Engineer: The target is a Staphylococcus protein with a ribosomal protein eL8/eL30/eS12/Gadd45 domain. Its site consists of helices and adjoining loops.

The target sequence: MTKEQIFNFLGLAMRARKVKVGESVLISEIKKRNIKLVILSTDASDNAKKNIKNKCDTYHVPFRVFGTRVELGQSLGKEERVNVGVTDSGFSKKLMSMIDEYCKE

The starting antibody Fv, numbered sequentially along each chain: VH: EVQLVQSGAEVKKPGSSVKVSCKASGGIFSEYTYSWVRQAPGQGLEWMGAIFHALGKINYAQKFQGRVTITADESTSTAYMELSSLRSEDTAVYYCARDLKNSDLLAYWGQGTLVTVSS VL: NFMLTQPHSVSESPGKTVTISCTRSSGKIGYYNIQWYQQRPGSAPTTVIYEDDKRPSGVPDRFSGSIDSSSNSASLTISGLKTEDEADYYCQSFDYDILITIFGGGTKLTVL

Here is the predicted structure of the unmutated complex.
């Protein structure tokens, strides 16, 4: 499992309209129970990581720390992104498995 | 309310083609994936292909590649499946099905269209 | 591609419990969601389980779904079996790598 495979799959989820970006949009969608996975960049501040983790814990949303903000942005065809929300259970399930396998290697 | 209404039963000769329609209501037509699934008498469900509107992509099961064509008309909210070079083993009920936006579930099914291929 | 294998038929008496298996041939059963459909004769399939273990509104709680990683299989369990449960049952998954839907071969449930 490579980083490129994970970013390509995240890009597929974006093209399938299963991805939300932007902190305020993401928090709103988490509260609506529409987010199935949050991916937070590795280079987010410790405070930002804690804030997003607390929100995810409150609403029972899985989260992962993966990729720099530049890498996440590029995978989505976007500018730098500190956080990414996945709205589809199937894409979410596969992405978590891919990230977890990569992180064990 | 979601409804998928299919065209009526057809009787076809071997070597001909059939085109089945599936008119969708409920939600925005171009936001969903529409699948075609067939079932021969006494047999299991067999996925034929789908139009993935969000991806701008149409994908076919390998078995049907080259004989099946899936199209859609957004102005009438209608999906189509055309199967060519018909054989007797193509006798089946043909279903259209639609997903939910946030799952890989075939949540809504049309009533089915019986296609009979006989000489 | 992977395959989903189901027993051809199962039977059980009213009031009893039946379990229908769905075994994935390659790759992990837990990678993708497993759906279960019920199909009565002459009707389109209807969903009884989605996302491994969730029930749609209107499906009785005697229907349950589960995943077993050790046997690489999913299961549909129907407790308190009723004659109206006599139907064909299909498991289904979606392969996100090649964008195809995969059905199991189907299981005929007979209620005797």
């Amino acid at each position: 499992m490579t980083k490129e495979q994970i970013f390509n799959f995240l890009g597929l989820a974006m093209r399938a309209r299963k991805v939300k970006v932007g902190e305020s949009v993401l928090i709103s969608e988490i509260k609506k129970r529409n987010i199935k996975l949050v991916i937070l960049s590795t280079d987010a501040s410790d405070n930002a990581k804690k804030n997003i983790k607390n929100k995810c814990d409150t609403y029972h949303v899985p989260f992962r720390v993966f990729g720099t903000r530049v890498e996440l942005g590029q995978s989505l065809g976007k500018e730098e992104r500190v956080n990414v929300g996945v709205t589809d259970s199937g894409f979410s399930k596969k992405l978590m498995s891919m990230i977890d396998e990569y992180c064990k290697e | 309310e979601v409804q998928l209404v299919q065209s009526g039963a057809e009787v076809k000769k071997p070597g001909s083609s059939v085109k089945v329609s599936c008119k969708a209501s409920g939600g925005i037509f171009s936001e969903y994936t529409y699948s075609w699934v067939r079932q021969a008498p006494g047999q299991g469900l067999e996925w034929m292909g789908a139009i993935f509107h969000a991806l701008g992509k149409i994908n076919y099961a390998q078995k049907f590649q080259g004989r099946v064509t899936i199209t859609a008309d957004e102005s009438t909210s209608t999906a189509y499946m055309e199967l060519s070079s018909l054989r007797s083993e193509d006798t089946a009920v043909y279903y259209c099905a639609r997903d939910l936006k946030n799952s890989d579930l075939l949540a809504y099914w049309g009533q089915g269209t019986l296609v009979t291929v006989s000489s | 591609n992977f395959m989903l294998t189901q027993p051809h038929s199962v039977s059980e008496s009213p009031g009893k419990t039946v379990t229908i298996s769905c075994t994935r041939s390659s790759g992990k059963i837990g990678y993708y969601n497993i759906q279960w459909y019920q199909q009565r004769p002459g009707s389109a399939p209807t969903t009884v389980i989605y996302e491994d273990d969730k029930r749609p509104s209107g499906v009785p709680d005697r229907f349950s779904g589960s995943i077993d990683s050790s046997s690489n299989s999913a299961s549909l369990t129907i407790s308190g079996l009723k004659t109206e449960d006599e139907a064909d049952y299909y498991c289904q998954s979606f392969d996100y790598d090649i964008l195809i839907t995969i059905f199991g071969g189907g299981t005929k449930l007979t209620v005797l």

Analyst: All structures and binding effects here, however plausible, are computed rather than measured.

Engineer: What does heavy p.Asp104Ser do in CDR-H3?

Analyst: Predicted binding is unchanged, so the start remains the current lead. Aspartate only grazes target Gly90, and serine has no lasting partner. Heavy Asn102 gains hydrogen bonds to target Lys18 and Ser89, without evident benefit.

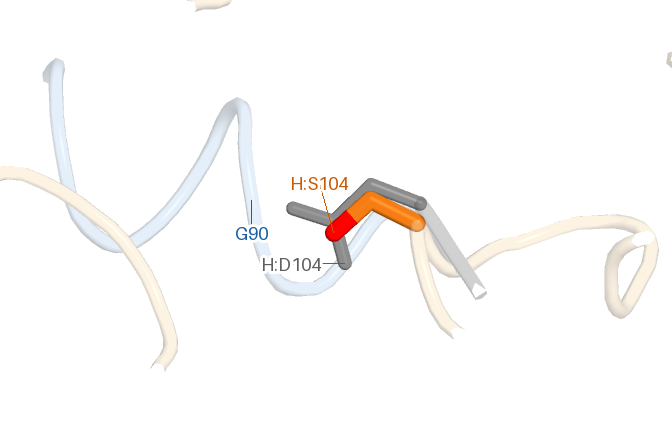
Heavy p.Asp104Ser, with the old side chain gray, the new one orange and target Gly90 blue. Throughout, dashed lines are the polar contacts of just the one model drawn; only those that persist from model to model count as bonds in the text.

Engineer: And heavy p.Leu55Asp, in CDR-H2?

Analyst: The modelled interface improves, making this the current lead. Leucine lies against target Leu12, Arg15 and Ala16, whereas aspartate meets target Arg17, whose positive charge may suit it. Heavy Asn102 engages target Lys18, Thr87 and Ser89, while heavy Ala54, heavy Lys101 and light Asp97 lose contacts, so the benefit may reflect a wider rearrangement.

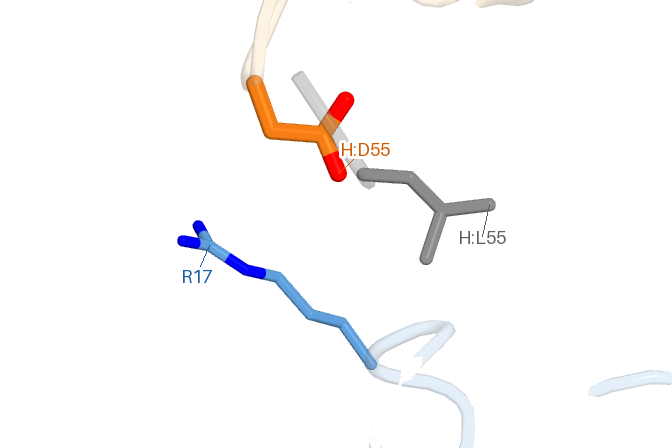
Heavy p.Leu55Asp beside target Arg17, with the old binder laid onto the new pose.

Engineer: What about heavy p.Lys101Gly / light p.Gly30Arg/p.Tyr31His, in CDR-H3 and CDR-L1?

Analyst: Predicted binding is greatly reduced, and no reliable pose emerges. In the current lead, light Tyr31 rests on target Ser97 and Met98 and hydrogen-bonds to Glu101. The smaller histidine may fill that role poorly, but the changes cannot be separated.

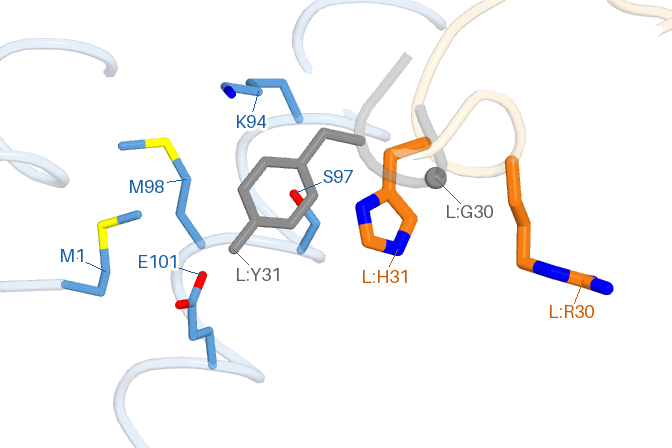
Light p.Gly30Arg/p.Tyr31His with target Met1, Lys94, Ser97, Met98 and Glu101.

Engineer: How does heavy p.Asp55Leu / light p.Gly30Ser/p.Tyr31Phe fare?

Analyst: Predicted binding is improved, and this mutant becomes the current lead. Light Ser30 makes a backbone hydrogen bond to target Ser97, which glycine only brushes. Light Phe31 gives up the bond to target Glu101 but extends its packing to target Met1 and Lys94. The restored heavy Leu55 sits against target Ala16. No single change can take the credit.

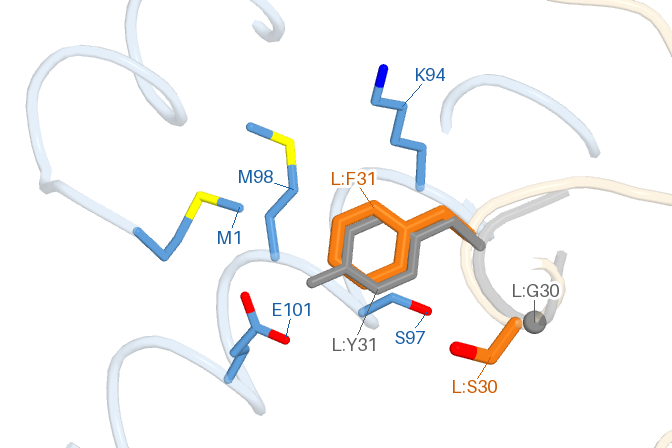
Light p.Gly30Ser/p.Tyr31Phe with target Met1, Lys94, Ser97, Met98 and Glu101.

Engineer: Take heavy p.Leu55His/p.Lys101Thr / light p.Asp97Glu.

Analyst: The modelled interface deteriorates sharply. Heavy Leu55 normally touches target Ala16, and heavy Lys101 has a backbone hydrogen bond to target Lys18. Light Asp97, in CDR-L3, meets target Phe9 and forms a salt bridge with target Lys94. None of the replacements holds a contact. Glutamate keeps the charge, so length may matter there.

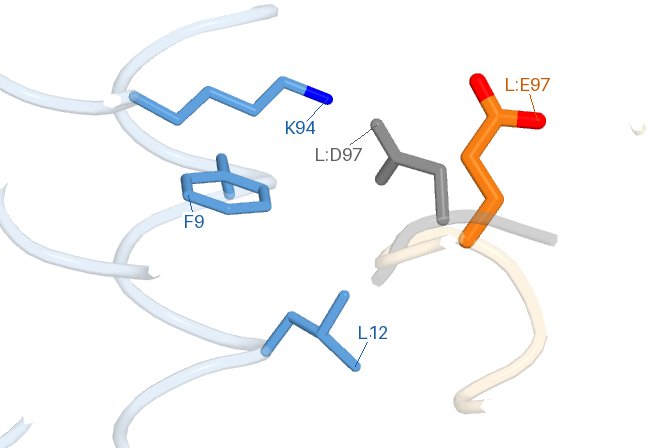
Light p.Asp97Glu with target Phe9, Leu12 and Lys94.

Engineer: What comes of light p.Ser30Arg/p.Phe31Tyr/p.Tyr96Phe?

Analyst: A large reduction in predicted binding. Light Arg30 loses the backbone bond to target Ser97, and light Tyr31 shifts toward target Met96 and Asp100. In CDR-L3, Phe96 still covers target Phe9, Gly90 and Phe91, without tyrosine's bond to Asp88. Heavy Asn102 also lets go, suggesting that the disturbance spreads across both chains.

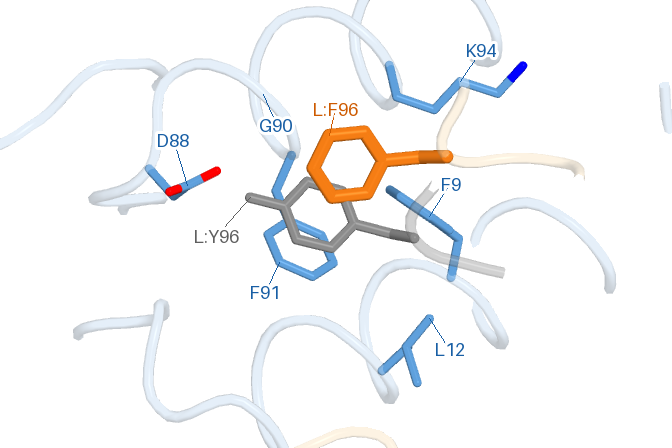
Light p.Tyr96Phe with target Phe9, Asp88, Gly90 and Phe91.

Engineer: And heavy p.Ser103Asn / light p.Asp97Trp?

Analyst: Predicted binding is much reduced, with no dependable placement. Heavy Ser103, in CDR-H3, ordinarily makes a backbone hydrogen bond to target Asp88. Tryptophan adds bulk and cannot reproduce light Asp97's salt bridge to target Lys94. Either change could be responsible.

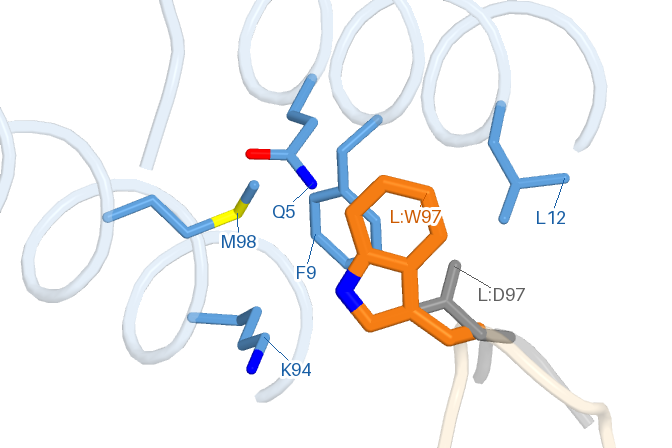
Light p.Asp97Trp with target Gln5, Phe9, Leu12, Lys94 and Met98.

Engineer: What does light p.Phe31Tyr do alone?

Analyst: It leaves predicted binding about the same, and the current lead keeps phenylalanine. Both rings cover target Met1, Lys94, Ser97 and Met98. Tyrosine adds a hydrogen bond to target Glu101, which may only repay the cost of displacing water.

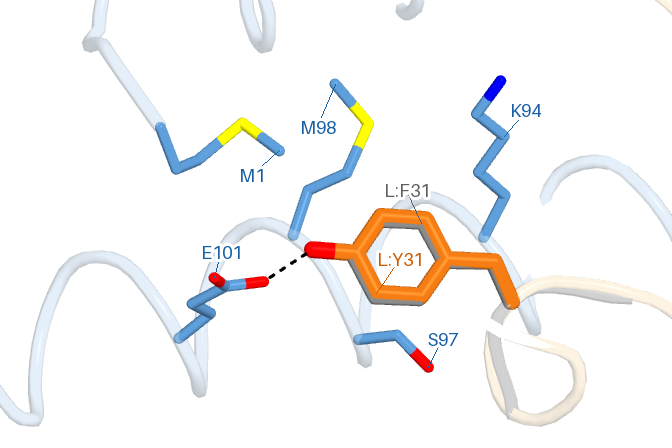
Light p.Phe31Tyr with target Met1, Lys94, Ser97, Met98 and Glu101.

Engineer: How about heavy p.Ile58Ala / light p.Ser30Gln?

Analyst: The modelled interface deteriorates. Heavy position 58, in CDR-H2, has no stable target contact either way. Light Gln30 loses the backbone bond to target Ser97, and light Phe31 slips off target Met1 and Lys94. A longer side chain may unsettle CDR-L1, though the heavy change could act indirectly.

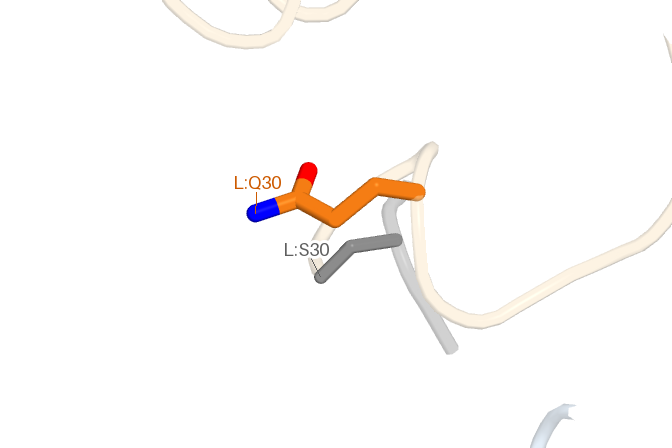
Light p.Ser30Gln, with no target residue close enough to draw.

Engineer: Consider heavy p.Ser103Thr / light p.Ile29Glu/p.Tyr96Leu.

Analyst: Predicted binding is severely reduced, and the pose is uncertain. Threonine adds a branch near target Asp88, glutamate puts charge in a CDR-L1 position that skims target Lys93, and leucine replaces the ring against target Phe9 and Phe91. The contacts cannot say which matters most.

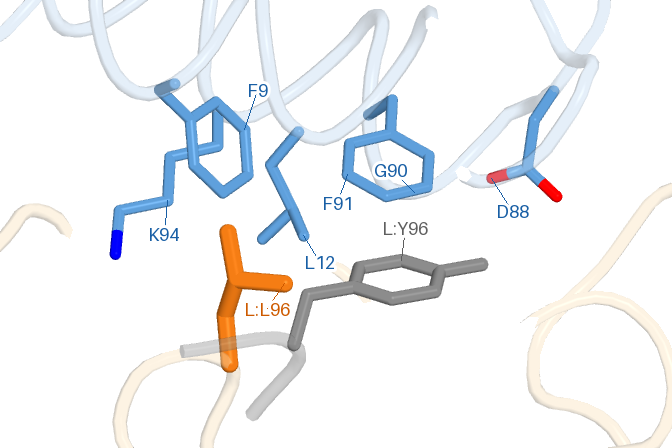
Light p.Tyr96Leu laid onto the earlier design's pose, with target Phe9, Asp88, Gly90 and Phe91.

Engineer: What happens with heavy p.Asn102Gln / light p.Lys28His/p.Glu51His?

Analyst: The modelled interface deteriorates badly, leaving no trustworthy pose. All the original residues make polar contacts: heavy Asn102 with target Lys18 and Ser89, light Lys28 in CDR-L1 with target Glu101, and light Glu51 in CDR-L2 with target Ser89. Altered reach and charge plausibly disrupt these pairings.

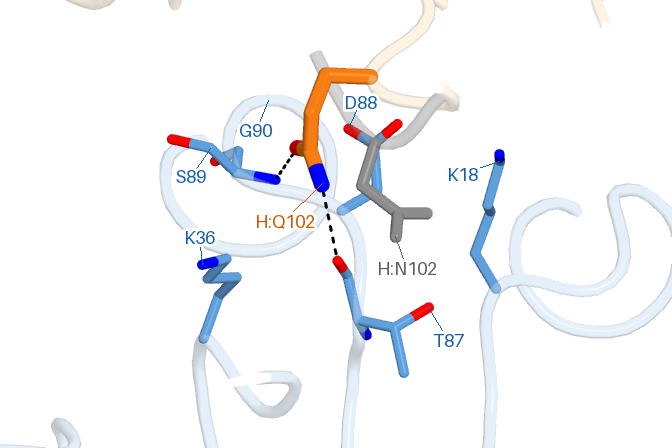
Heavy p.Asn102Gln with target Lys18, Thr87, Asp88 and Ser89.

Engineer: And light p.Tyr32Trp/p.Asp52Ile/p.Asp95Ile, one in each light CDR?

Analyst: Predicted binding is strongly reduced, with the placement unresolved. Target Lys93 normally has a backbone hydrogen bond with light Tyr32 and a salt bridge with light Asp52, while light Asp95 just reaches target Lys94. Removing acids beside these lysines probably hurts, as might the larger ring.

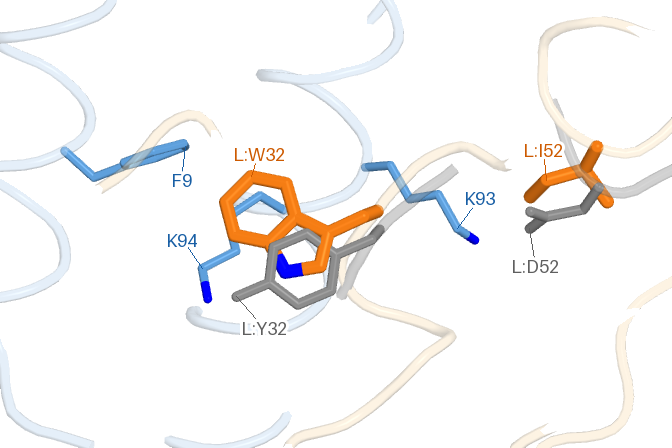
Light p.Tyr32Trp/p.Asp52Ile with target Phe9, Lys93 and Lys94.

Engineer: What of heavy p.His53Glu, in CDR-H2?

Analyst: Predicted binding is essentially unchanged, and the current lead stays. Histidine only brushes target Arg17, and glutamate forms no lasting contact despite its complementary charge.

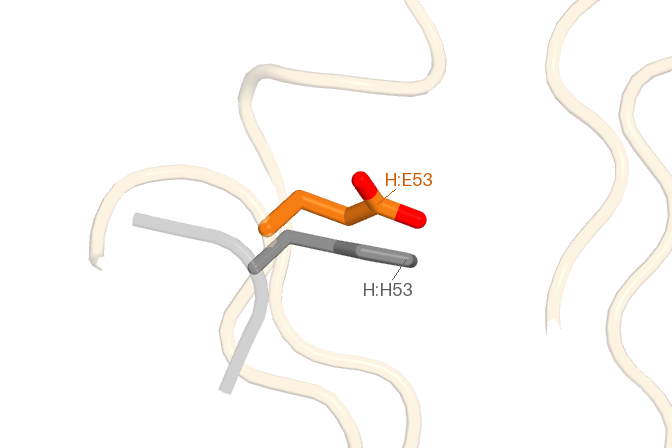
Heavy p.His53Glu, with no target residue within drawing range.

Engineer: How does heavy p.Ala54Val / light p.Ser30Asn/p.Asn33Asp compare?

Analyst: The modelled interface deteriorates greatly, and no convincing pose remains. Valine adds bulk where CDR-H2 skirts target Arg15 through Arg17. The CDR-L1 changes replace hydrogen-bond partners of target Ser97 and Ser89, and aspartate lacks asparagine's side-chain donor. Any of these could contribute.

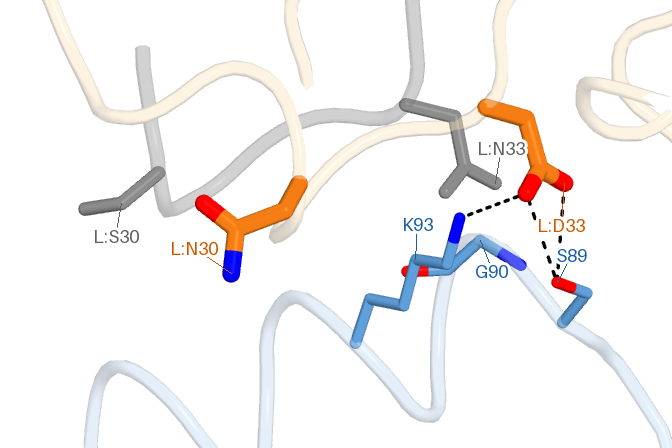
Light p.Ser30Asn/p.Asn33Asp with target Ser89, Gly90 and Lys93.

Engineer: Take heavy p.Asn102Asp / light p.Phe31Asp.

Analyst: Predicted binding is sharply reduced. Heavy Asp102 loses asparagine's hydrogen bonds, perhaps repelled by target Asp88. Light Asp31 gains a salt bridge to target Lys94 and a hydrogen bond to target Ser97, but forfeits the ring's packing, and light Lys28 and Ser30 lose their bonds. The new polar contacts apparently cannot compensate.

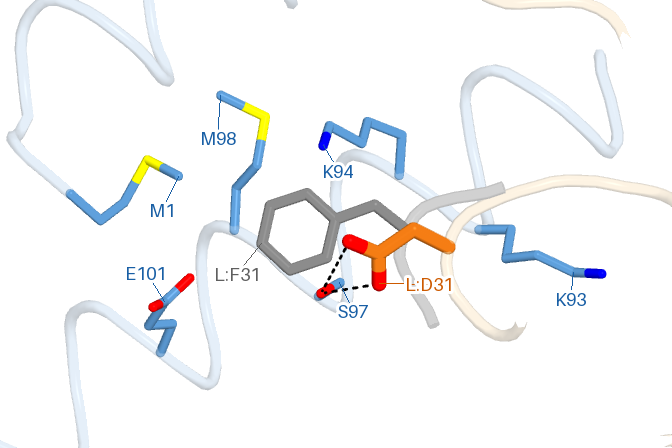
Light p.Phe31Asp with target Met1, Lys94, Ser97 and Met98.

Engineer: What about light p.Phe31Tyr/p.Tyr96Met?

Analyst: The modelled interface improves, and both changes enter the current lead. Light Tyr31 leaves target Met1 and hydrogen-bonds to target Glu101. Light Met96 keeps the packing against target Phe9, Gly90 and Phe91 but drops the bond to target Asp88, which now has the like-charged heavy Asp104 nearby. Since light p.Phe31Tyr alone is neutral, methionine probably supplies the gain, alone or in combination. Its flexible side chain may fit this nonpolar patch better.

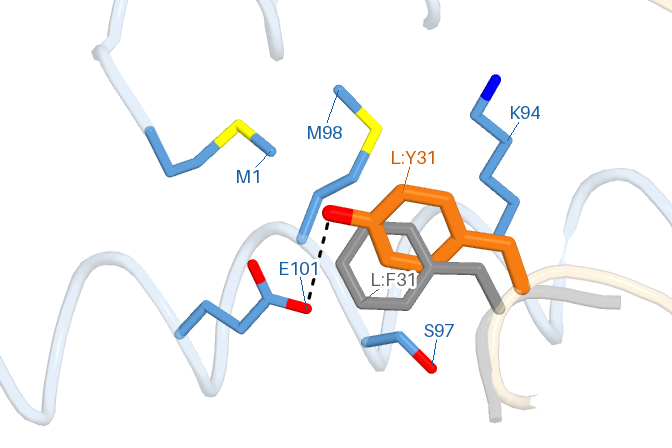
Light p.Phe31Tyr with target Met1, Lys94, Ser97, Met98 and Glu101.

Engineer: And light p.Ser30Glu/p.Tyr31His?

Analyst: Predicted binding is greatly reduced. Light Glu30 loses the backbone bond to target Ser97. Light His31 bonds to that serine and still touches target Lys94, but abandons target Met98 and Glu101. Together they seem to loosen CDR-L1's hold on the helix.

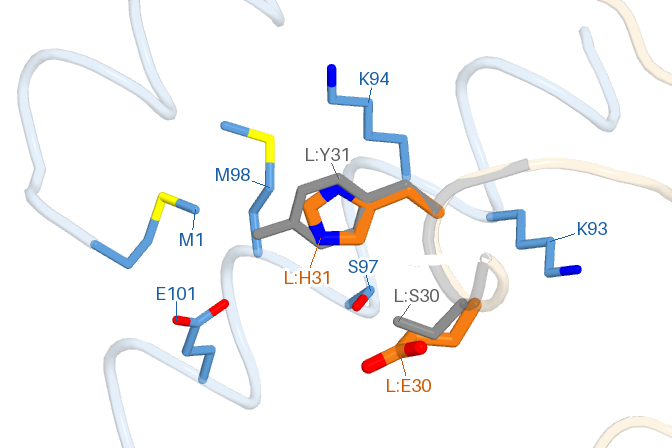
Light p.Ser30Glu/p.Tyr31His with target Lys93, Lys94, Ser97, Met98 and Glu101.

Engineer: Which design ranks highest overall?

Analyst: The current lead, which differs from the start only by light p.Gly30Ser/p.Tyr96Met. Its predicted binding is much improved over the start, and its interface is confidently modelled.

Its sequence: VH: EVQLVQSGAEVKKPGSSVKVSCKASGGIFSEYTYSWVRQAPGQGLEWMGAIFHALGKINYAQKFQGRVTITADESTSTAYMELSSLRSEDTAVYYCARDLKNSDLLAYWGQGTLVTVSS VL: NFMLTQPHSVSESPGKTVTISCTRSSGKISYYNIQWYQQRPGSAPTTVIYEDDKRPSGVPDRFSGSIDSSSNSASLTISGLKTEDEADYYCQSFDMDILITIFGGGTKLTVL

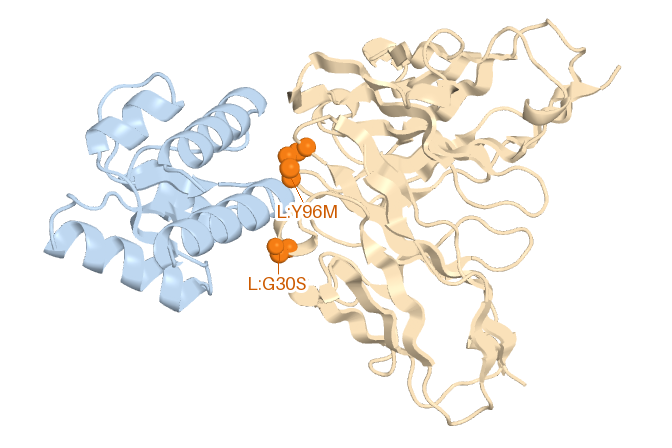
The whole final complex, target pale blue and binder pale orange, with side chains that differ from the start as orange spheres.

Engineer: So what does this target want from a binder?

Analyst: Along the target helix from Lys93 to Glu101, the predictions favor a small serine at light 30 and phenylalanine or tyrosine at light 31. Complementary charges flank them: light Asp52, Asp97 and Lys28 pair with target Lys93, Lys94 and Glu101, respectively. Against target Phe9 and Phe91, they favor a flexible, nonpolar methionine at light 96. Around target Ser89, they favor hydrogen bonds from heavy Asn102 and light Asn33 and Glu51. Heavy 53 and 104 appear more tolerant.

Most unfavorable changes come in groups, so individual blame is tentative. Still, the predictions argue against larger residues at light 30, histidine or aspartate at light 31, a longer or acidic residue at heavy 102, and removing the acids that face the target's lysines.